Researcher: The target is a bacterial YjdM C-terminal domain-containing protein, or one domain of it: MEEMKVVDSNWNELVAGDSITVIQNLKPKWAKDIKKGTAVKNIRLVAGDPELIEGRVEGVVMYLKTCFVKKLTKK

The starting nanobody, numbered sequentially along its chain, is: QVQLVESGGGLVQAGDSLRLSCAASGRTDSILSMGWFRQAPGKERERVASIILVDDESDYADSVKGRFTISRDNAKRTLYLQMNTLKPEDTAVYYCAARLEGRGNYWGQGTQVTVSS

Structure prediction before any mutation:
């Protein structure tokens, strides 16, 4: 029985392969700043941690907190 | 770090409107998103509506689209849910929720909405 659901900042469910955008400028300690609106495609979920996702941002694979992302819907 | 207090619930008849309010206090400048959830007896808590504060991007459960409107007054640090054309199936305890920078959610105490036919 799995009860943990990964959701974005707006509580929309995230699954692996989704695309997201960051909702504000982020200042990672050991990487370049990430600008609001930066898209991250083909995310992966982090096993055992529903509040993180894994994605490639400007060539760097990193964890992103789900409170900082929103699901990118097709347009 | 934040406190959320809902108000505006009550007993109404089908077809009526209600407006719920959620007053936020504390570290409110750290809030990234807010939302309304509801829980009816014997059911899981569900998202009703939500909003990302930086751009006011909102989203709604399919069951309330066109009937409910989420909004906010940033100066008063208050979140609203305008509920129009209420149905008996909208009966639930309604909760205000917030996500801050970091982990977890913050919840209010809930306000009861009862819609009789």
């Amino acid at each position: 029985m799995e009860e943990m659901k990964v959701v974005d900042s707006n509580w929309n469910e995230l699954v692996a392969g989704d695309s997201i955008t960051v909702i504000q400028n982020l200042k990672p300690k050991w990487a370049k700043d990430i600008k609001k609106g930066t898209a991250v495609k083909n995310i992966r979920l982090v096993a055992g941690d529903p509040e993180l996702i894994e994605g490639r941002v400007e060539g760097v694979v990193m964890y992103l907190k789900t409170c900082f992302v929103k699901k990118l819907t097709k347009k | 770090q934040v406190q959320l207090v809902e108000s505006g619930g009550g007993l109404v008849q089908a077809g009526d409107s209600l407006r719920l309010s959620c007053a936020a206090s504390g570290r409110t400048d750290s809030i990234l998103s807010m939302g309304w959830f509801r829980q009816a007896p014997g059911k899981e808590r569900e998202r009703v509506a939500s909003i990302i504060l930086v751009d006011d991007e909102s989203d709604y459960a399919d069951s309330v689209k066109g009937r409910f409107t989420i909004s906010r007054d940033n100066a008063k640090r208050t979140l609203y849910l305008q509920m129009n054309t209420l149905k008996p199936e909208d009966t639930a305890v309604y909760y205000c929720a917030a996500r801050l920078e970091g982990r977890g959610n913050y919840w209010g105490q809930g306000t009861q909405v009862t819609v009789s036919s």

Modeller: All structures and binding outcomes here are predicted from modelled complexes, not measured.

Researcher: The first mutant has Leu100→Tyr and Gly102→Ser in the nanobody's CDR3. Both old residues graze target Cys67, and Gly102 also Lys65. What happens?

Modeller: The pair is computed to be neutral, so the start remains the running best. Tyr100 still only grazes Cys67, and Ser102 brushes target Glu51. Both probably sit too far out to matter much.

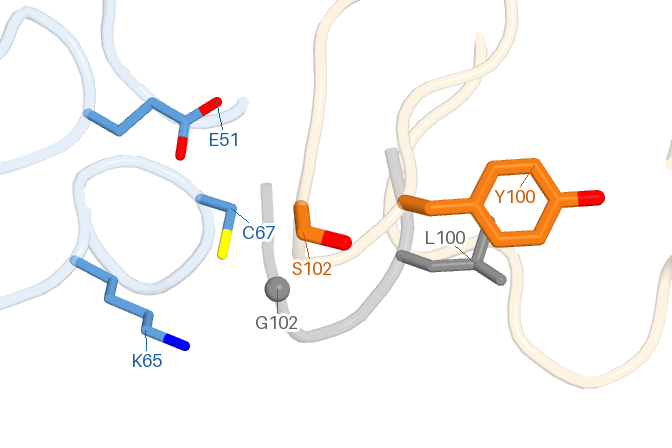
Leu100→Tyr and Gly102→Ser near target Glu51, Lys65 and Cys67, with old side chains gray, new ones orange and target residues blue. These views use one predicted model apiece and draw its polar contacts as dashes; the text counts only contacts that most of the models share.

Researcher: What about Ala98→Leu and Arg103→Ser, also in CDR3? Ala98 skims target Trp11, while Arg103 forms salt bridges with target Asp49 and Glu51.

Modeller: That is computed to be unfavorable. Leu98 gains no contact, and Ser103 only brushes Glu51. Losing the salt bridges or accommodating the larger leucine could be responsible.

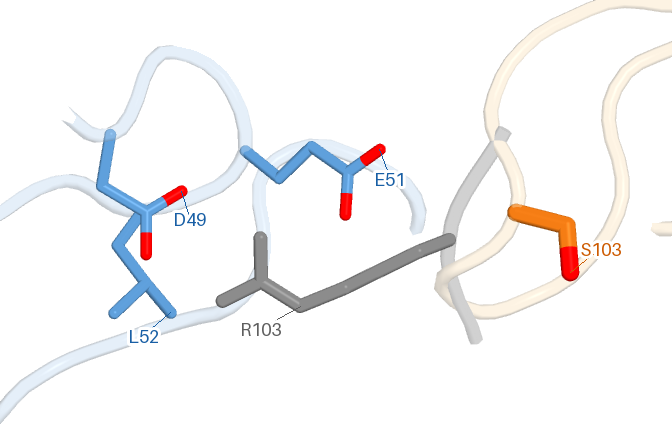
Arg103→Ser beside target Asp49, Glu51 and Leu52.

Researcher: In CDR2, Ser50 hydrogen-bonds to target Asn10 and lies against Trp11, and Asp59 hydrogen-bonds to target Asn12. How do Ser50→Leu and Asp59→Thr fare?

Modeller: They are computed to be strongly unfavorable, with no reliable placement of the nanobody. Leucine lacks serine's hydroxyl and may crowd Asn10 and Trp11, though this mutant cannot separate the mutations.

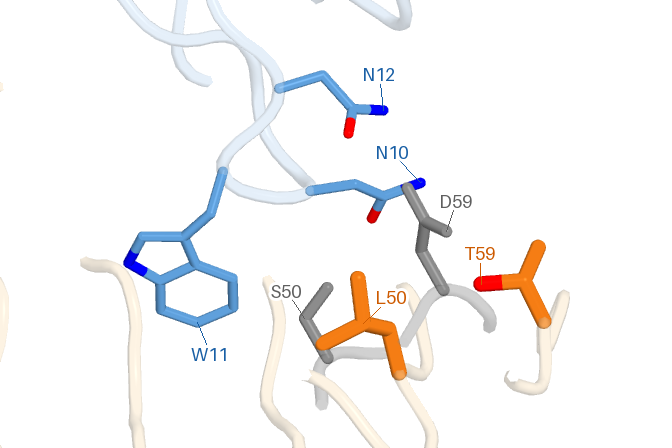
Ser50→Leu and Asp59→Thr with target Asn10, Trp11 and Asn12.

Researcher: Take Leu32→Val with Arg103→Ala. Leu32, in CDR1, rests on target Cys67 and Phe68, and Arg103 has those salt bridges.

Modeller: This mutant is computed to be favorable and becomes the running best, so both mutations carry forward. Val32 keeps Phe68, Ala103 touches Glu51, and nanobody Asp55 gains a salt bridge to target Lys36. A slight repositioning may help. Arg103's salt bridges appear dispensable, which makes their loss a weaker explanation for the Ser103 mutant.

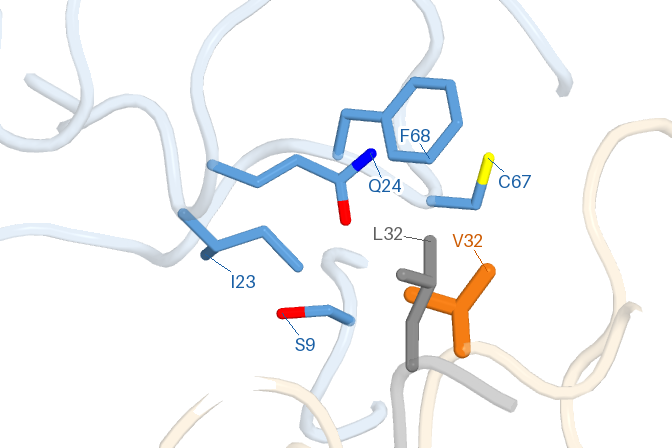
Leu32→Val near target Ser9, Cys67 and Phe68.

Researcher: And Ser33→Gly with Glu101→Lys? Ser33, in CDR1, hydrogen-bonds to the backbone of target Ser9. Glu101, in CDR3, now pairs with target Lys65 and lies against Cys67 and Phe68.

Modeller: Their effect is computed to be strongly unfavorable. Gly33 loses the hydrogen bond, and Lys101 keeps only Phe68. Replacing a negative charge with a positive one near Lys65 plausibly adds to the cost.

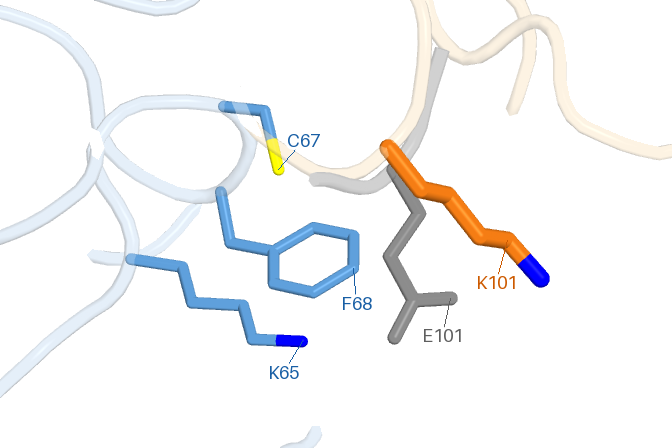
Glu101→Lys beside target Lys65, Cys67 and Phe68.

Researcher: Val32 touches target Phe68, and Ser50 bonds to Asn10 while nestling against it and Trp11. What do Val32→Ile and Ser50→Asp do?

Modeller: Against the running best, they are computed to be very unfavorable. Ile32 adds contact with Cys67, but Asp50, though still bonded to Asn10, loses Trp11. Framework Arg47 also loses its bond to Asn10's backbone. Burying a charge at position 50 may be the problem.

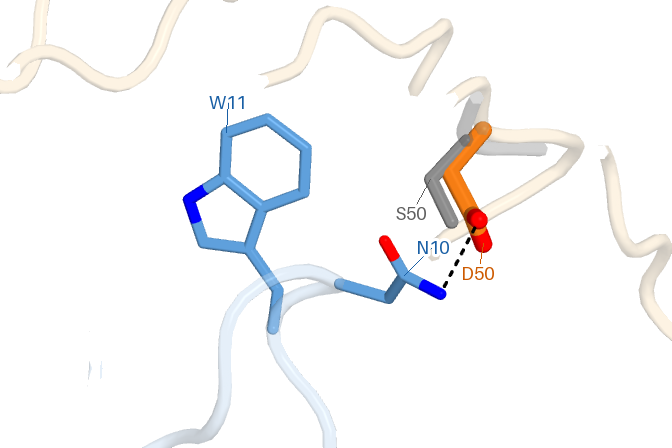
Ser50→Asp with target Asn10 and Trp11.

Researcher: Next is Gly35→Asp with Glu101→Leu. Gly35, in CDR1, lightly touches target Trp11, and Glu101 has its salt bridge to Lys65.

Modeller: This is computed to be strongly unfavorable and yields no dependable complex. Leucine cannot pair with Lys65, and aspartate may intrude on Trp11's space. Either could suffice.

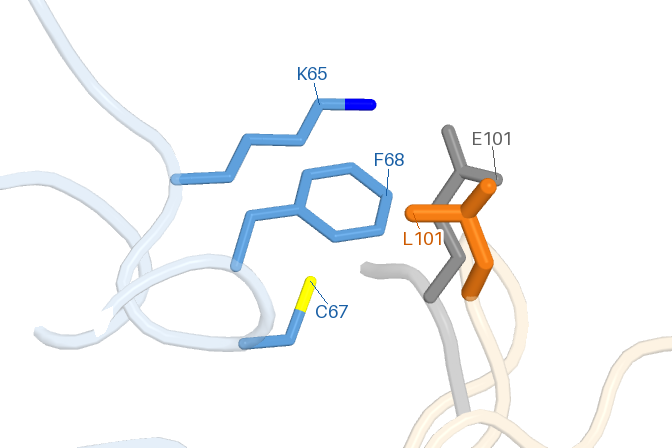
Glu101→Leu overlaid on the earlier design's pose, with target Lys65, Cys67 and Phe68.

Researcher: How about Glu57→Arg and Ala97→Pro? Glu57, in CDR2, forms a salt bridge with target Lys70, and Ala97, in CDR3, sits against Trp11.

Modeller: Together they are computed to be markedly unfavorable. Arg57 gives up that bridge and approaches the like charge of target Lys36, although nanobody Asp59 picks up Lys70. Pro97 still meets Trp11. Repulsion is a likely cause, and proline may also strain the backbone.

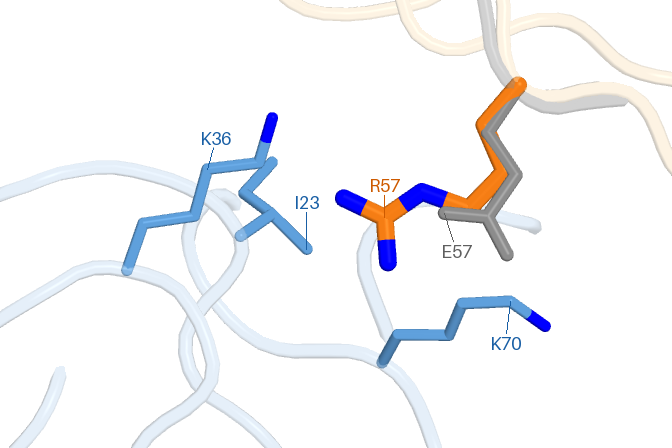
Glu57→Arg near target Ile23, Lys36 and Lys70.

Researcher: Suppose we take Ser50→Gly and Leu100→Pro, where Ser50 contacts target Asn10 and Trp11, and Leu100 grazes Cys67.

Modeller: The change is computed to be unfavorable. Gly50 loses the hydrogen bond and scarcely reaches either residue, while Pro100 still grazes Cys67. Glycine probably leaves a gap, though proline could also reshape CDR3.

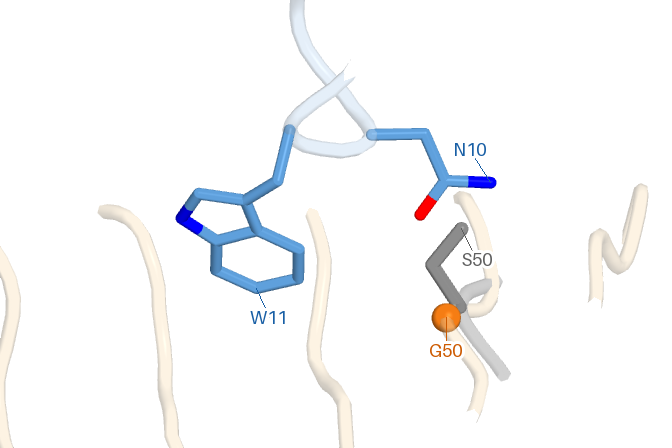
Ser50→Gly with target Asn10 and Trp11.

Researcher: In CDR2, Ile52 lies against target Asn10 and Ile23, and Asp59 touches Asn10 and bonds to Asn12. What of Ile52→Met with Asp59→Ser?

Modeller: That combination is computed to be strongly unfavorable. Met52 trades Ile23 for target Ser9, Ser59 keeps only the Asn12 bond, and the Asp55 bridge to Lys36 disappears. Branched isoleucine may suit the hydrophobic Ile23 better than flexible methionine does.

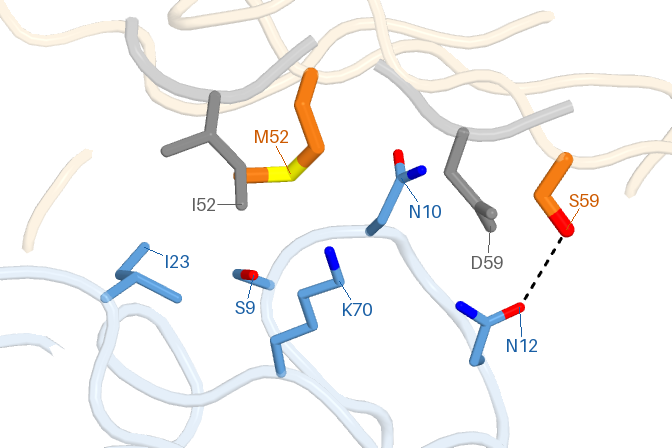
Ile52→Met and Asp59→Ser among target Ser9, Asn10, Asn12 and Ile23.

Researcher: And Val54→Leu with Leu100→Ile? Val54, in CDR2, skims target Ile23 and Gln24, much as Leu100 skims Cys67.

Modeller: These are computed to be about neutral and are not kept. Leu54 reaches Gln24 and Lys36, while Ile100 has no lasting contact. Such modest changes at the rim seem to count for little.

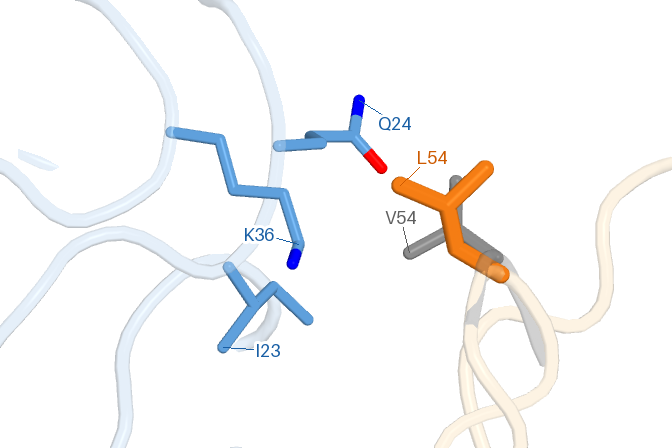
Val54→Leu near target Ile23, Gln24 and Lys36.

Researcher: Consider Val54→Thr and Asp59→Asn. Val54 has that light contact, and Asp59 meets target Asn10 and Asn12.

Modeller: Here the outcome is computed to be strongly unfavorable. Thr54 gains hydrogen bonds with target Lys36 and the Ile23 backbone, Asn59 loses Asn12, and Asp55 switches from Lys36 to Lys70. These contacts do not clearly explain so large a drop.

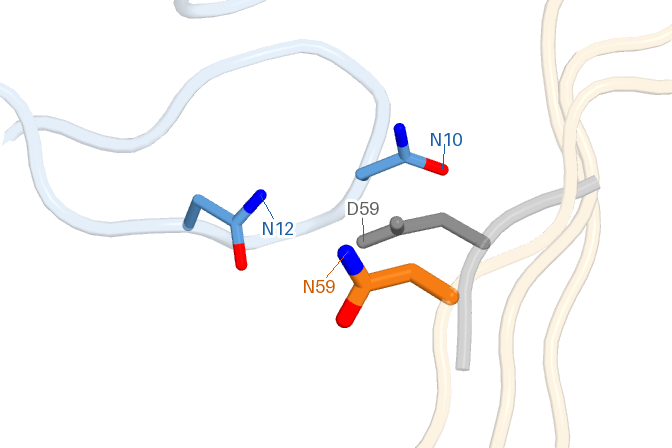
Asp59→Asn with target Asn10 and Asn12.

Researcher: What about Asp59→Thr with Arg99→Leu? Asp59 bonds to target Asn12. Arg99, in CDR3, hydrogen-bonds to target Thr66 and the backbone of Val7 and Asp8, and lies against Trp11 and Cys67.

Modeller: The mutant is computed to be neutral, leaving the running best unchanged. Thr59 just brushes Asn10, and Leu99 fits against Ser9, Trp11 and Cys67. Hydrophobic contact may replace arginine's hydrogen bonds. Since Thr59 is tolerated here, Leu50 looks the likelier cause of the earlier drop when those were paired.

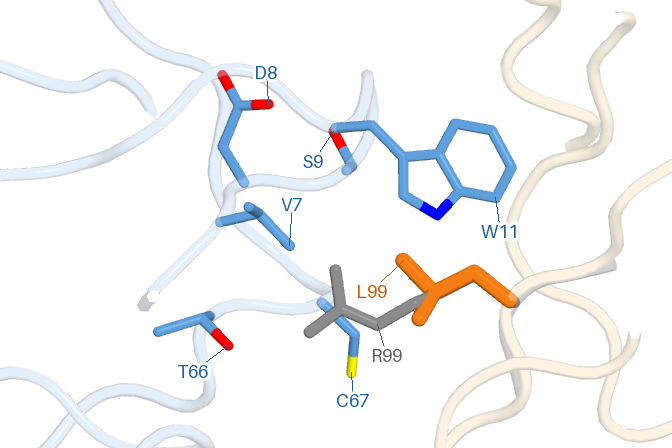
Arg99→Leu among target Val7, Asp8, Ser9, Trp11, Thr66 and Cys67.

Researcher: Gly35 lightly touches target Trp11, and Ala97 rests against it. How do Gly35→Asn and Ala97→Leu do?

Modeller: They are computed to be highly unfavorable, with no trustworthy binding arrangement. Both add bulk, probably filling space that the tryptophan ring needs.

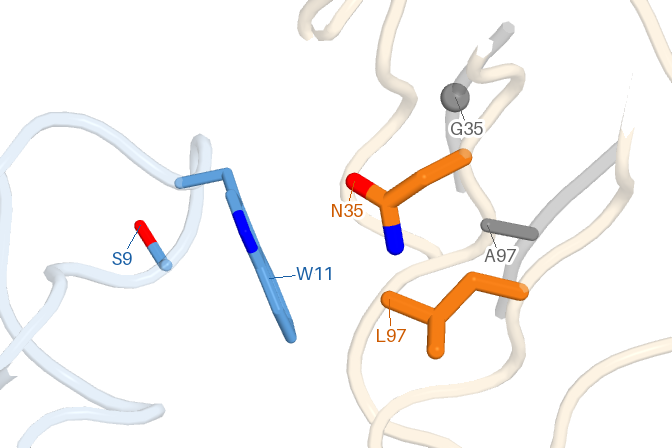
Gly35→Asn and Ala97→Leu near target Ser9 and Trp11.

Researcher: Then Arg99→Lys with Asn105→Lys, both in CDR3? Arg99 has its hydrogen bonds and its contact with target Trp11 and Cys67, while Asn105 only grazes Trp11.

Modeller: This pair is computed to be strongly unfavorable, and the nanobody finds no convincing position. Lysine may supply neither arginine's spread of hydrogen bonds nor leucine's compact greasy surface, and a charge at 105 may suit Trp11 poorly.

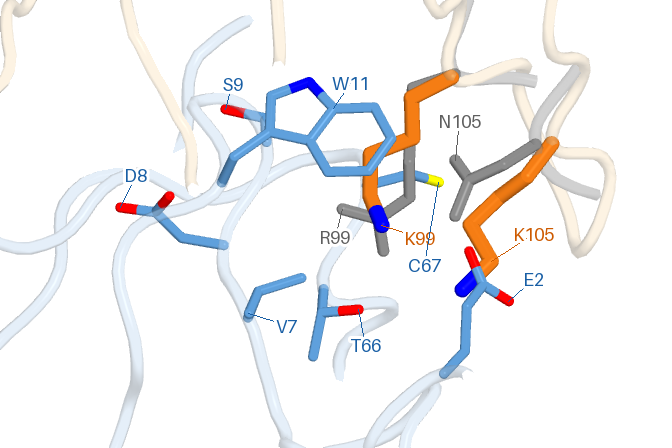
Arg99→Lys and Asn105→Lys near target Asp8, Trp11, Thr66 and Cys67.

Researcher: What happens with Ser30→Leu and Asn105→Thr? Ser30, in CDR1, has no lasting target contact, and Asn105 grazes Trp11.

Modeller: They are computed to be favorable, and both join the running best. Thr105 hydrogen-bonds to Trp11 and sits against it, as suits a side chain with a hydroxyl and a methyl group. Leu30 stays off the target, so Thr105 is the likelier contributor, though it is not tested alone. The gain comes despite Asp59 losing Asn10 and Asn12.

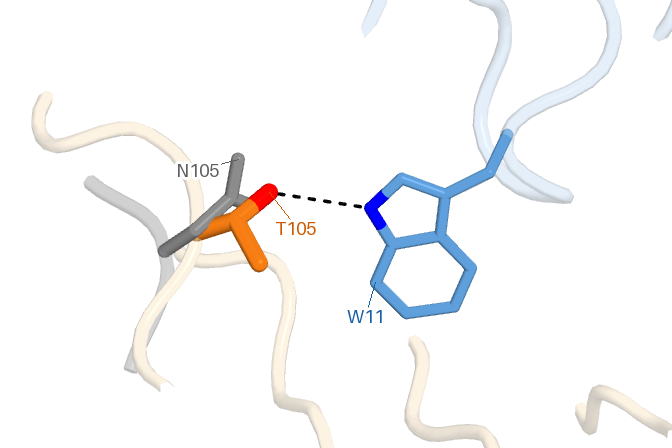
Asn105→Thr beside target Trp11.

Researcher: And Ser50→Asn with Arg99→Asn? Ser50 contacts target Asn10 and Trp11, while Arg99 reaches Val7, Asp8, Trp11, Thr66 and Cys67.

Modeller: The result is computed to be strongly unfavorable. Asn50 retains serine's contacts, but Asn99 keeps only Trp11. It likely loses arginine's bonds without offering leucine's hydrophobic fit, though extra bulk at 50 may also hurt.

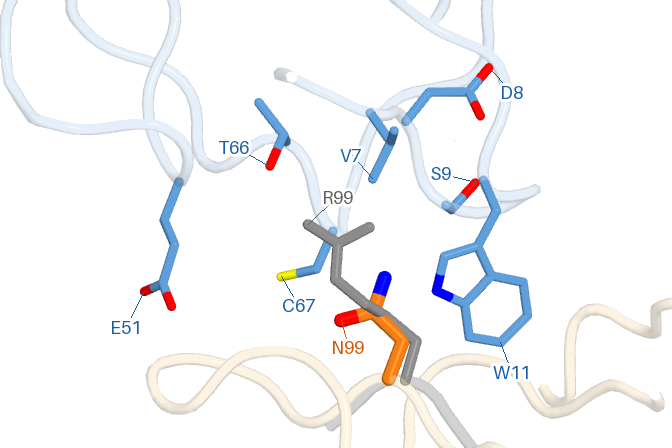
Arg99→Asn among target Val7, Asp8, Trp11, Thr66 and Cys67.

Researcher: Which design is best overall?

Modeller: The one carrying Ser30→Leu, Leu32→Val, Arg103→Ala and Asn105→Thr, which is predicted to bind better than the start, with a confidently modelled interface. Its sequence is: QVQLVESGGGLVQAGDSLRLSCAASGRTDLIVSMGWFRQAPGKERERVASIILVDDESDYADSVKGRFTISRDNAKRTLYLQMNTLKPEDTAVYYCAARLEGAGTYWGQGTQVTVSS

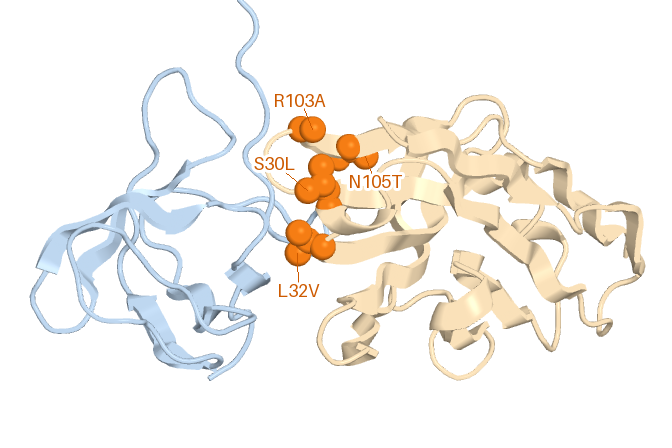
The final complex, with the target pale blue, the nanobody pale orange and side chains that differ from the start as orange spheres.

Researcher: What does this target want from a binder?

Modeller: The predictions favor a snug pocket for target Trp11, lined by nanobody Phe37, Ser50, Ala97, Arg99 and Thr105, with small residues kept at 35 and 97. Beside it, Ser33 and Arg47 bond to the backbone of target Ser9 and Asn10. Serine looks best at 50, since every mutant replacing it fares worse. Position 99 takes arginine or, apparently, leucine.

They also favor hydrophobic Val32 against target Cys67 and Phe68, Ile52 against Ile23, and acidic Asp55, Glu57 and Glu101 facing target Lys36, Lys70 and Lys65 respectively. Position 100 tolerates several large side chains, and 103 needs no charge.

Because the mutations come in pairs, individual roles remain inferences. The predictions argue against crowding Trp11, placing charges at 35, 50 or 105, and turning positive side chains toward the target's lysines.